A tryptophan stands out from the leucine-rich helices of the binding site on this target, a bacterial HTH hxlR-type domain-containing protein. Its designed partner is a 94-residue minibinder. All structures here are computed, so every effect on binding is a prediction rather than a measurement.

Target sequence: MLDLIGGKWAILILCCLQQGPVRTGSLMRQIGGISQKMLTQTLRDLEQNGFVERISYPEVPPRVEYRLTELGQSLSALARTLEQWVVAHYETILAHRDQRQDEARIALSQ

Starting binder sequence: SSFSDSELLSLILEAASRRSPALARVVRAVASGESRDDDSYRVAIAPIAPIPALLREFLRKHPGVADNPNAPRMILAILLELVIRRFERRRRRS

Structure prediction before any mutation:
Amino acid sequence: MLDLIGGKWAILILCCLQQGPVRTGSLMRQIGGISQKMLTQTLRDLEQNGFVERISYPEVPPRVEYRLTELGQSLSALARTLEQWVVAHYETILAHRDQRQDEARIALSQ
Amino acid sequence: SSFSDSELLSLILEAASRRSPALARVVRAVASGESRDDDSYRVAIAPIAPIPALLREFLRKHPGVADNPNAPRMILAILLELVIRRFERRRRRS
């Protein structure tokens, strides 16, 4: 159900929207390497789940922006909290993994 | 309107299986009772260990989210991707 790639792009979109509404084209430019199809699908998924809202301005041609909802801002804060936890414990986690992976790599790759 | 612990674990396993083959192997081995090393398992899951508590707190603060089961799944996918990218990008390959 959830797109494996969508989580990758969703976190980047949330980061771009933290400072306020952003046009679709600007999101495309800020998130290097995302296709328009993937951007549109990920924005639709975020909107359907209540994390972003689409704002259409009556211009010619119409201007479309996206912004975080209150729920989307709460999700961004949650993601930031988790990132801070990971950074704070980074060296301890890496030391454990490097020790175990060196042992496994020696056993498997030699 | 909160998820049970087993529902959260099921969502985490589903997301982990699609995000990291190495993590999926560890999670599957524990589920089957074939874990070789409790320390190795603890290290493998350490990056995701805070996720269940963080998600439970988020759902408590936003009770309507649980009425749409796709929302907790998307939240988990986002959180897991954040963690995996931090650790997989930092791994040195030789």

Substitutions are always in the binder. Each mutant is made from the template, the best design so far, which is initially the starting binder.

## Mutant 1

Binder loop residue Asn68 hydrogen-bonds to target Asn49, and binder Leu82, on helix 4, packs against target Ile11, Ala79 and Glu83. Does N68D+L82K leave binding unchanged?

Prediction: No, modelled binding drops sharply. The binder shifts, its Asp68 has no steady partner, and its Lys82 keeps only target Ile11. The hydrogen bond from binder His62 to target Ser74 also disappears. Lost hydrogen bonds and a charge in nonpolar surroundings may both contribute.

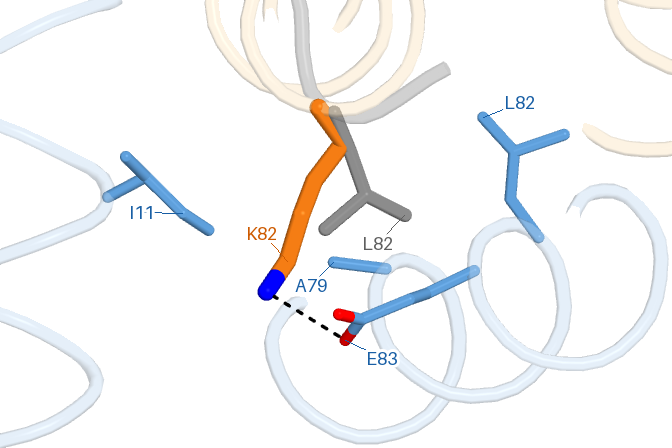
L82K with target Ile11, Ala79, Leu82 and Glu83, showing the old side chain in gray, the new in orange and target residues in blue. Each close-up shows one of several predicted models, with close polar atoms joined by dashes; the text follows the consensus of the predictions, so the two can differ.

## Mutant 2

Binder Arg18, on helix 1, grazes target Leu4, while binder Ile75, on helix 4, rests against target Phe51 and Leu75. What is the expected affinity change for R18W+I75E?

Prediction: A large decrease, with no reliable bound arrangement. A carboxylate facing a hydrophobic patch is a plausible cause, though neither substitution is tested alone.

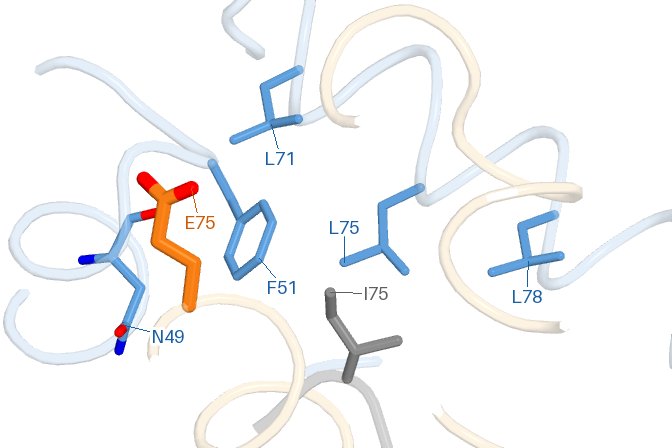
I75E laid onto the template's pose, with target Asn49, Phe51, Leu71, Leu75 and Leu78.

## Mutant 3

Binder Leu54, on helix 3, meets target Leu78 and Leu82, and binder Glu81, on helix 4, meets target Gly7 and Lys8. How is the thermodynamic favourability of binding affected by L54D+E81M?

Prediction: It falls steeply, and the binder cannot be placed with confidence. Aspartate probably suits the leucines poorly, but removing an acid beside target Lys8 could also hurt.

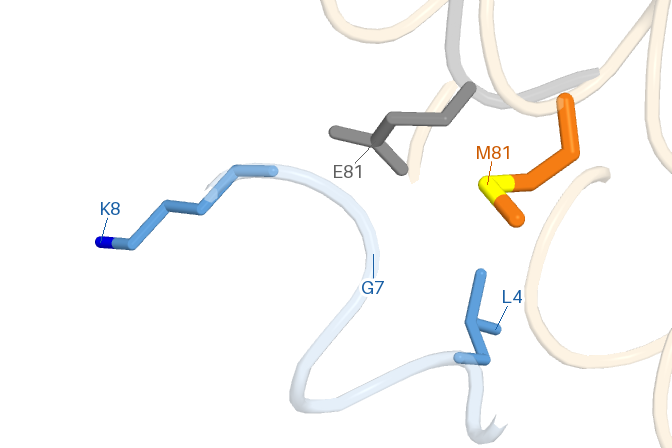
E81M with target Leu4, Gly7 and Lys8.

## Mutant 4

On binder helix 4, Arg73 contacts target Leu2 and Arg90 contacts target Tyr90. Does R73E+R90L leave binding unchanged?

Prediction: Yes, essentially unchanged, so the template stays. Binder Glu73 only brushes target Leu2, while binder Leu90 lies against target Val87 and Tyr90, with a backbone hydrogen bond to the latter. Gains and losses may cancel, or both positions may simply be tolerant.

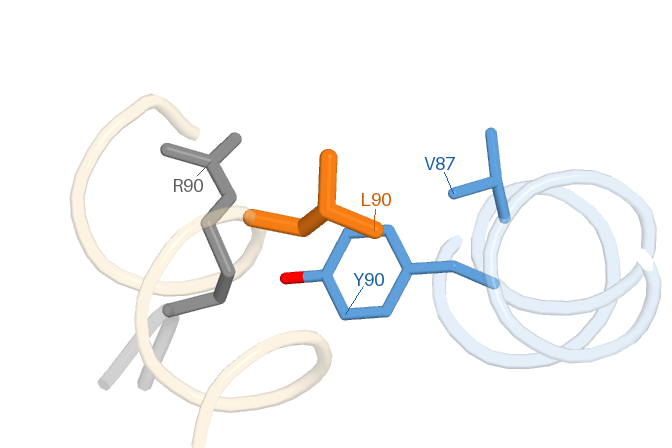
R90L with target Val87 and Tyr90.

## Mutant 5

Binder Leu82 sits among target Ile11, Ala79 and Glu83. What is the expected affinity change for L82F?

Prediction: A decrease. Phenylalanine touches the same residues, so the contacts alone do not explain the loss. Its larger, rigid ring may fit the space less comfortably.

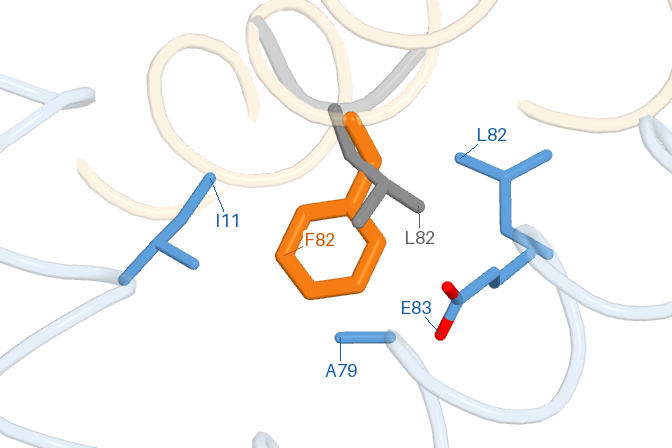
L82F with target Ile11, Ala79, Leu82 and Glu83.

## Mutant 6

Val65, in the binder loop before helix 4, leans on target Leu71. How does V65W affect the favourability of binding?

Prediction: It goes down greatly, and no dependable complex emerges. Tryptophan is also hydrophobic, so its bulk is the likelier problem, perhaps preventing the loop from settling against the target.

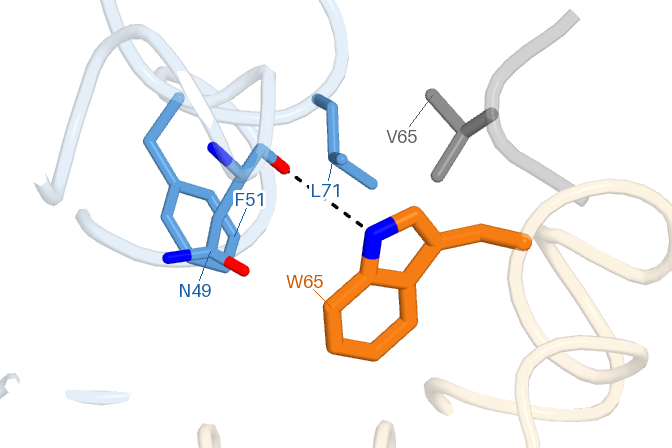
V65W with target Asn49, Phe51 and Leu71.

## Mutant 7

Binder Pro50, on helix 3, touches the site's tryptophan, target Trp85, and binder Leu82 touches target Ile11, Ala79 and Glu83. Does P50I+L82T leave binding unchanged?

Prediction: No, modelled binding goes up, and this mutant becomes the template. Binder Ile50 keeps the tryptophan contact, now joined by binder Pro47, and binder Thr82 meets target Leu82 and Glu83. Binder Ala15 and Leu76 also reach target Leu2. Replacing proline may steady helix 3, and the smaller threonine may let helix 4 settle better, but their contributions cannot be separated.

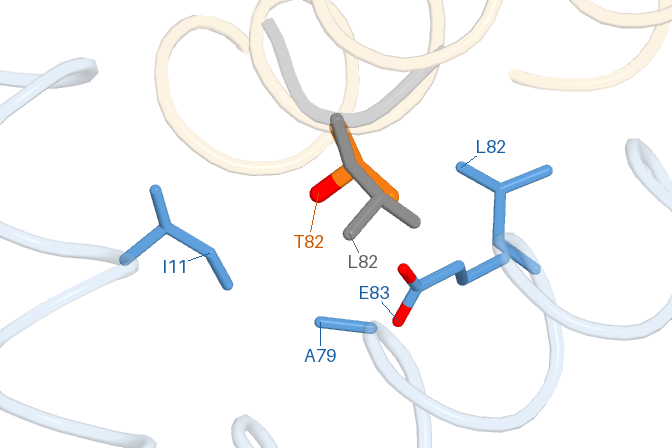
L82T with target Ile11, Ala79, Leu82 and Glu83.

## Mutant 8

Ala77, on binder helix 4, lies just within reach of target Leu2, Asp3, Leu4 and Gly7. What is the expected affinity change for A77I?

Prediction: A decrease. The isoleucine presses on target Leu2 and Leu4, but these lose their respective contacts with binder Ala15 and Leu80. The added bulk seems to displace existing packing around the target's N-terminal segment.

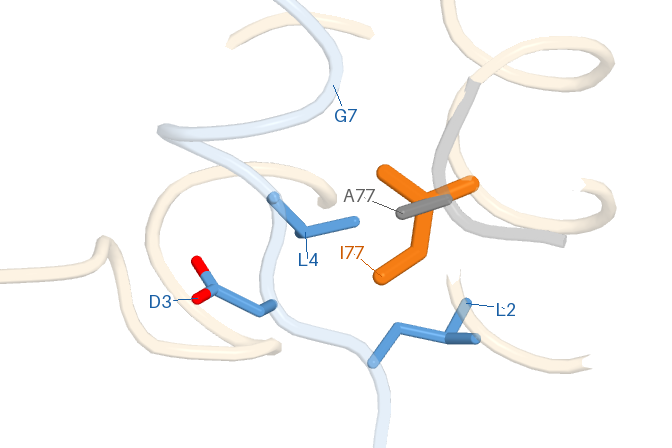
A77I with target Leu2, Asp3, Leu4 and Gly7.

## Mutant 9

Phe58, on binder helix 3, spans target Leu71, Ser74, Leu75 and Leu78. How is the thermodynamic favourability of binding affected by F58Q?

Prediction: It goes down sharply. Glutamine hydrogen-bonds to target Ser74 but packs only against target Leu78. The new polar bond probably cannot repay the loss of an aromatic ring covering the leucine patch.

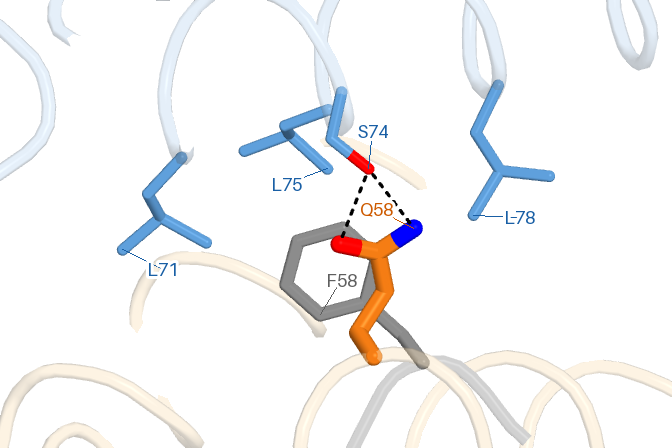
F58Q with target Leu71, Ser74, Leu75 and Leu78.

## Mutant 10

Phe87, on binder helix 4, touches target Tyr90 in the starting design but has no consistent partner in the template. Does F87L leave binding unchanged?

Prediction: No, computed binding goes up, and F87L joins P50I+L82T in the template. The leucine contacts target Val86, suggesting that a smaller aliphatic side chain fits a surface the ring misses.

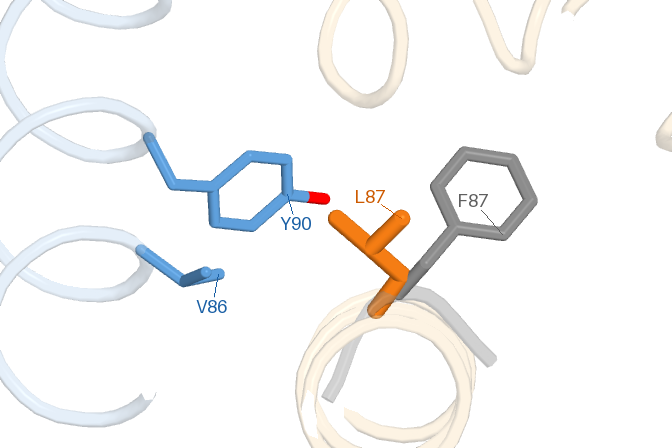
F87L with target Val86 and Tyr90.

## Mutant 11

Arg19, on binder helix 1, initially meets target Leu4 but makes no lasting target contact in the template. What is the expected affinity change for R19V?

Prediction: A decrease. Valine merely grazes target Leu108. Binder Ala15 loses target Leu2 and Leu4, and binder Arg18 loses its hydrogen bond to the backbone of target Leu2. Valine favours helices less than arginine does and may unsettle these neighbours.

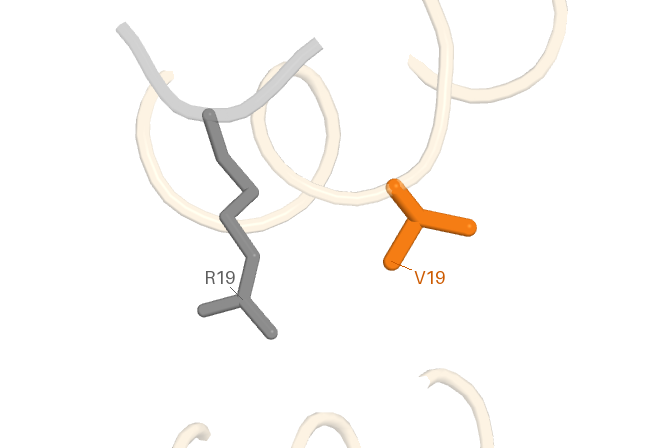
R19V with the old binder laid onto the new pose and no target residue near enough to draw.

## Mutant 12

Arg42, on binder helix 3, only skims target Ile93. How does R42G affect the favourability of binding?

Prediction: It is essentially unaffected, and the template is kept. Glycine makes no stable target contact, so the arginine's light touch probably contributes little.

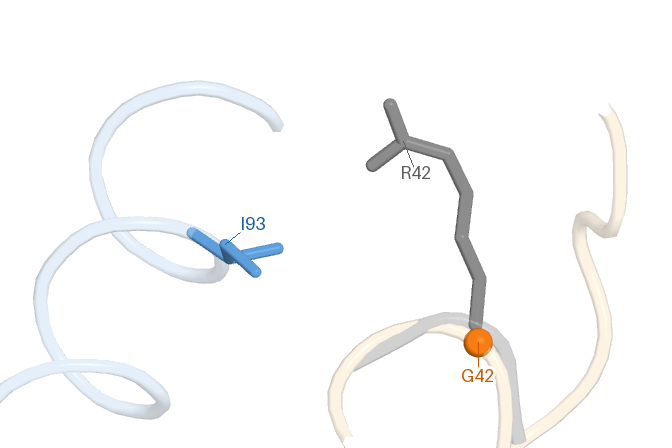
R42G with target Ile93.

## Mutant 13

Binder Ala77 lightly touches target Leu2, Asp3, Leu4 and Gly7. Does A77K leave binding unchanged?

Prediction: No, modelled binding goes down. Lysine lies against target Asp3 without a salt bridge, while binder Leu11, Arg18 and Ile50 lose packing with target Leu2, Met1 and Trp85, respectively. As with isoleucine, size is the likely difficulty, despite the nearby opposite charge.

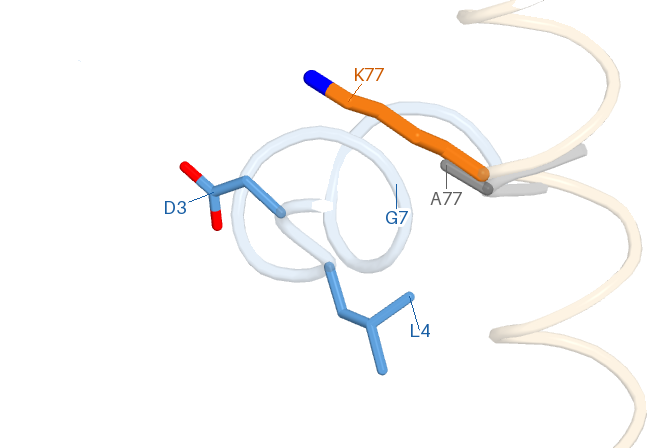
A77K with target Asp3, Leu4 and Gly7.

## Mutant 14

Ile84, on binder helix 4, makes glancing contact with target Leu4. What is the expected affinity change for I84K?

Prediction: A large decrease. Lysine finds no steady partner, target Leu2 loses its packing with binder Ala15 and its hydrogen bond with binder Arg18, and binder Pro47 leaves target His89. Isoleucine's faint direct contact hardly explains so large an effect; it may instead help hold the binder's helices in place.

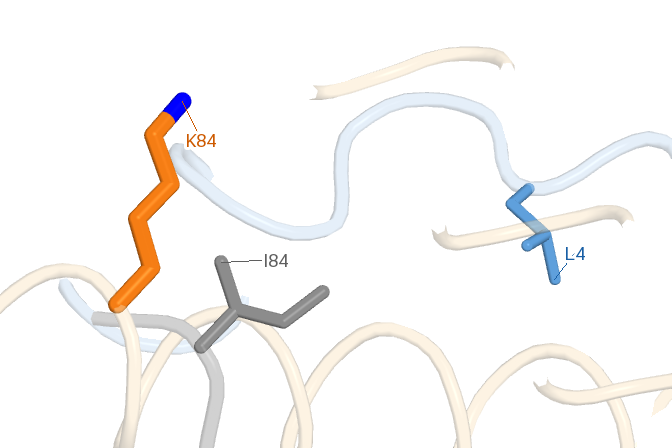
I84K with target Leu4.

## Mutant 15

Binder Arg19 has no regular target partner, and binder Ala77 brushes target Leu2, Asp3, Leu4 and Gly7. How is the thermodynamic favourability of binding affected by R19V+A77K?

Prediction: It falls a long way. Binder Val19 makes no steady contact, while binder Lys77 touches target Leu4 and hydrogen-bonds to the backbone of target Asp3. Binder Ala15 and Arg18 lose packing on the target's N-terminus. Each substitution is unfavourable alone, and their costs appear to accumulate.

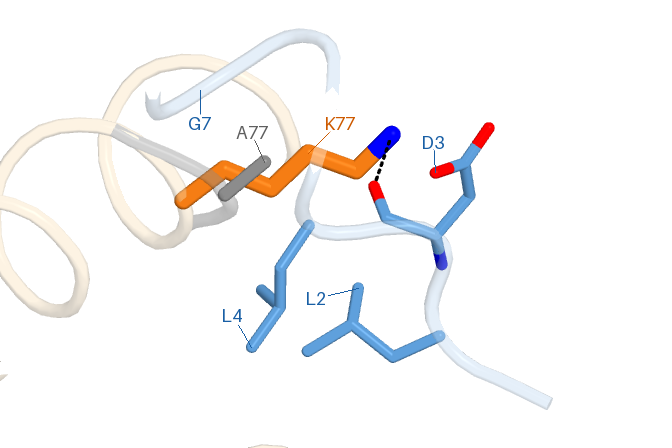
A77K with target Leu2, Asp3, Leu4 and Gly7.

## Mutant 16

Met74, on binder helix 4, nestles among target Asp45, Leu46, Asn49 and Phe51. Does M74V leave binding unchanged?

Prediction: No, computed binding is much weaker. Of those partners valine retains only Phe51, and binder helix 1 also loses contacts. A short, branched side chain probably cannot reproduce methionine's long, flexible reach.

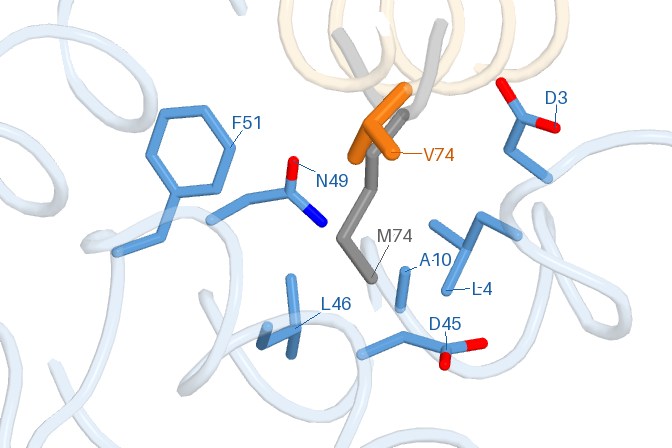
M74V with target Asp45, Leu46, Asn49, Phe51 and nearby residues.

## Mutant 17

Binder Arg42 skims target Ile93, while binder Arg90 rests on target Tyr90 and forms a salt bridge with target Glu91. What is the expected affinity change for R42G+R90L?

Prediction: None to speak of, so the template stands. Binder Gly42 has no lasting contact, and binder Leu90 meets target Val87 and Tyr90. Since R42G alone is neutral, hydrophobic packing may roughly replace the lost salt bridge.

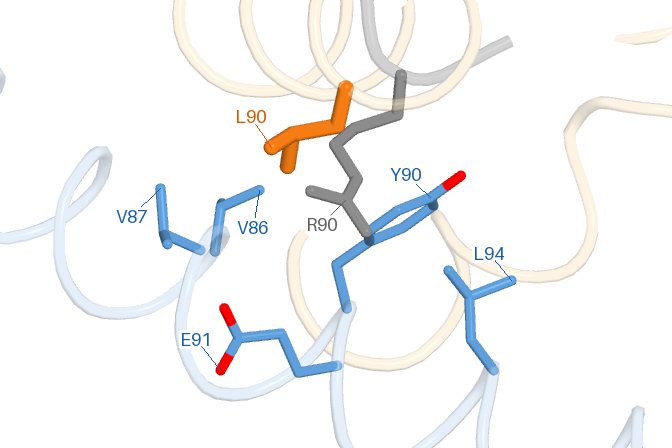
R90L with target Val86, Val87, Tyr90, Glu91 and Leu94.

## Mutant 18

Ile12, on binder helix 1, just reaches target Leu2. How does I12F affect the favourability of binding?

Prediction: It goes down. Phenylalanine gains no stable target contact, binder Leu11 loses target Leu2, and binder Ala15 loses target Leu2 and Leu4. The ring may push helix 1 out of position.

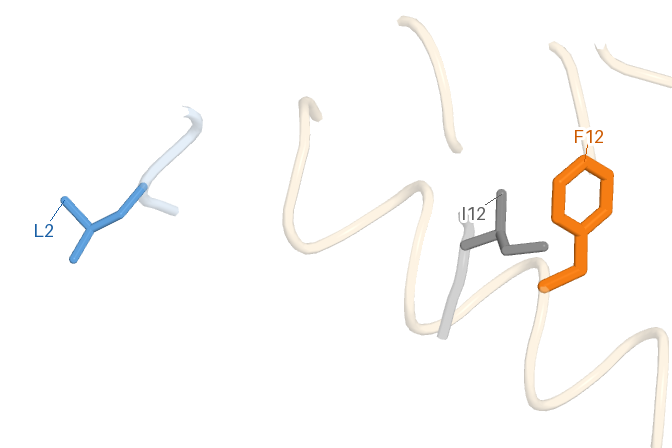
I12F with target Leu2.

## The resulting design

The best design is mutant 10, which carries P50I+L82T+F87L. It is predicted to bind far better than the starting binder, and its interface is modelled with confidence.

Final binder sequence: SSFSDSELLSLILEAASRRSPALARVVRAVASGESRDDDSYRVAIAPIAIIPALLREFLRKHPGVADNPNAPRMILAILLETVIRRLERRRRRS

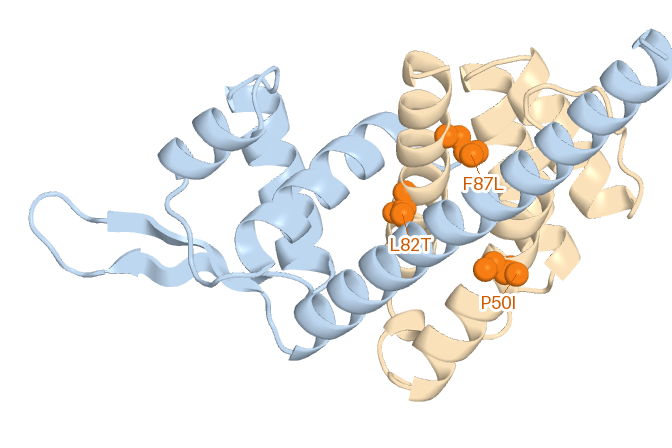
The final complex, with the target pale blue, the binder pale orange and the side chains changed by P50I+L82T+F87L as orange spheres.

## What this target wants

The predictions favour a closely fitted hydrophobic face on binder helices 3 and 4. The clearest preferences are an aromatic ring at binder position 58, covering target Leu71, Leu75 and Leu78, and a long, flexible nonpolar side chain at binder position 74, reaching target Leu46 and Phe51. Binder Leu54 and Ile75 probably need to stay nonpolar too, though the evidence comes from paired substitutions.

Further along this face, the predictions prefer binder Leu87 against target Val86, and the combination of binder Ile50, beside target Trp85, with the compact binder Thr82. They also favour keeping binder Ile12, Arg19 and Ile84, which scarcely touch the target but seem to support helix 1 against its N-terminus. Binder positions 42 and 90 tolerate the substitutions tried.

The changes to avoid, according to the predictions, are extra bulk at binder positions 12, 65, 77 and 82, charged or polar groups facing the target's leucine patch, and new contacts that come at the expense of packing around target Leu2 and Leu4.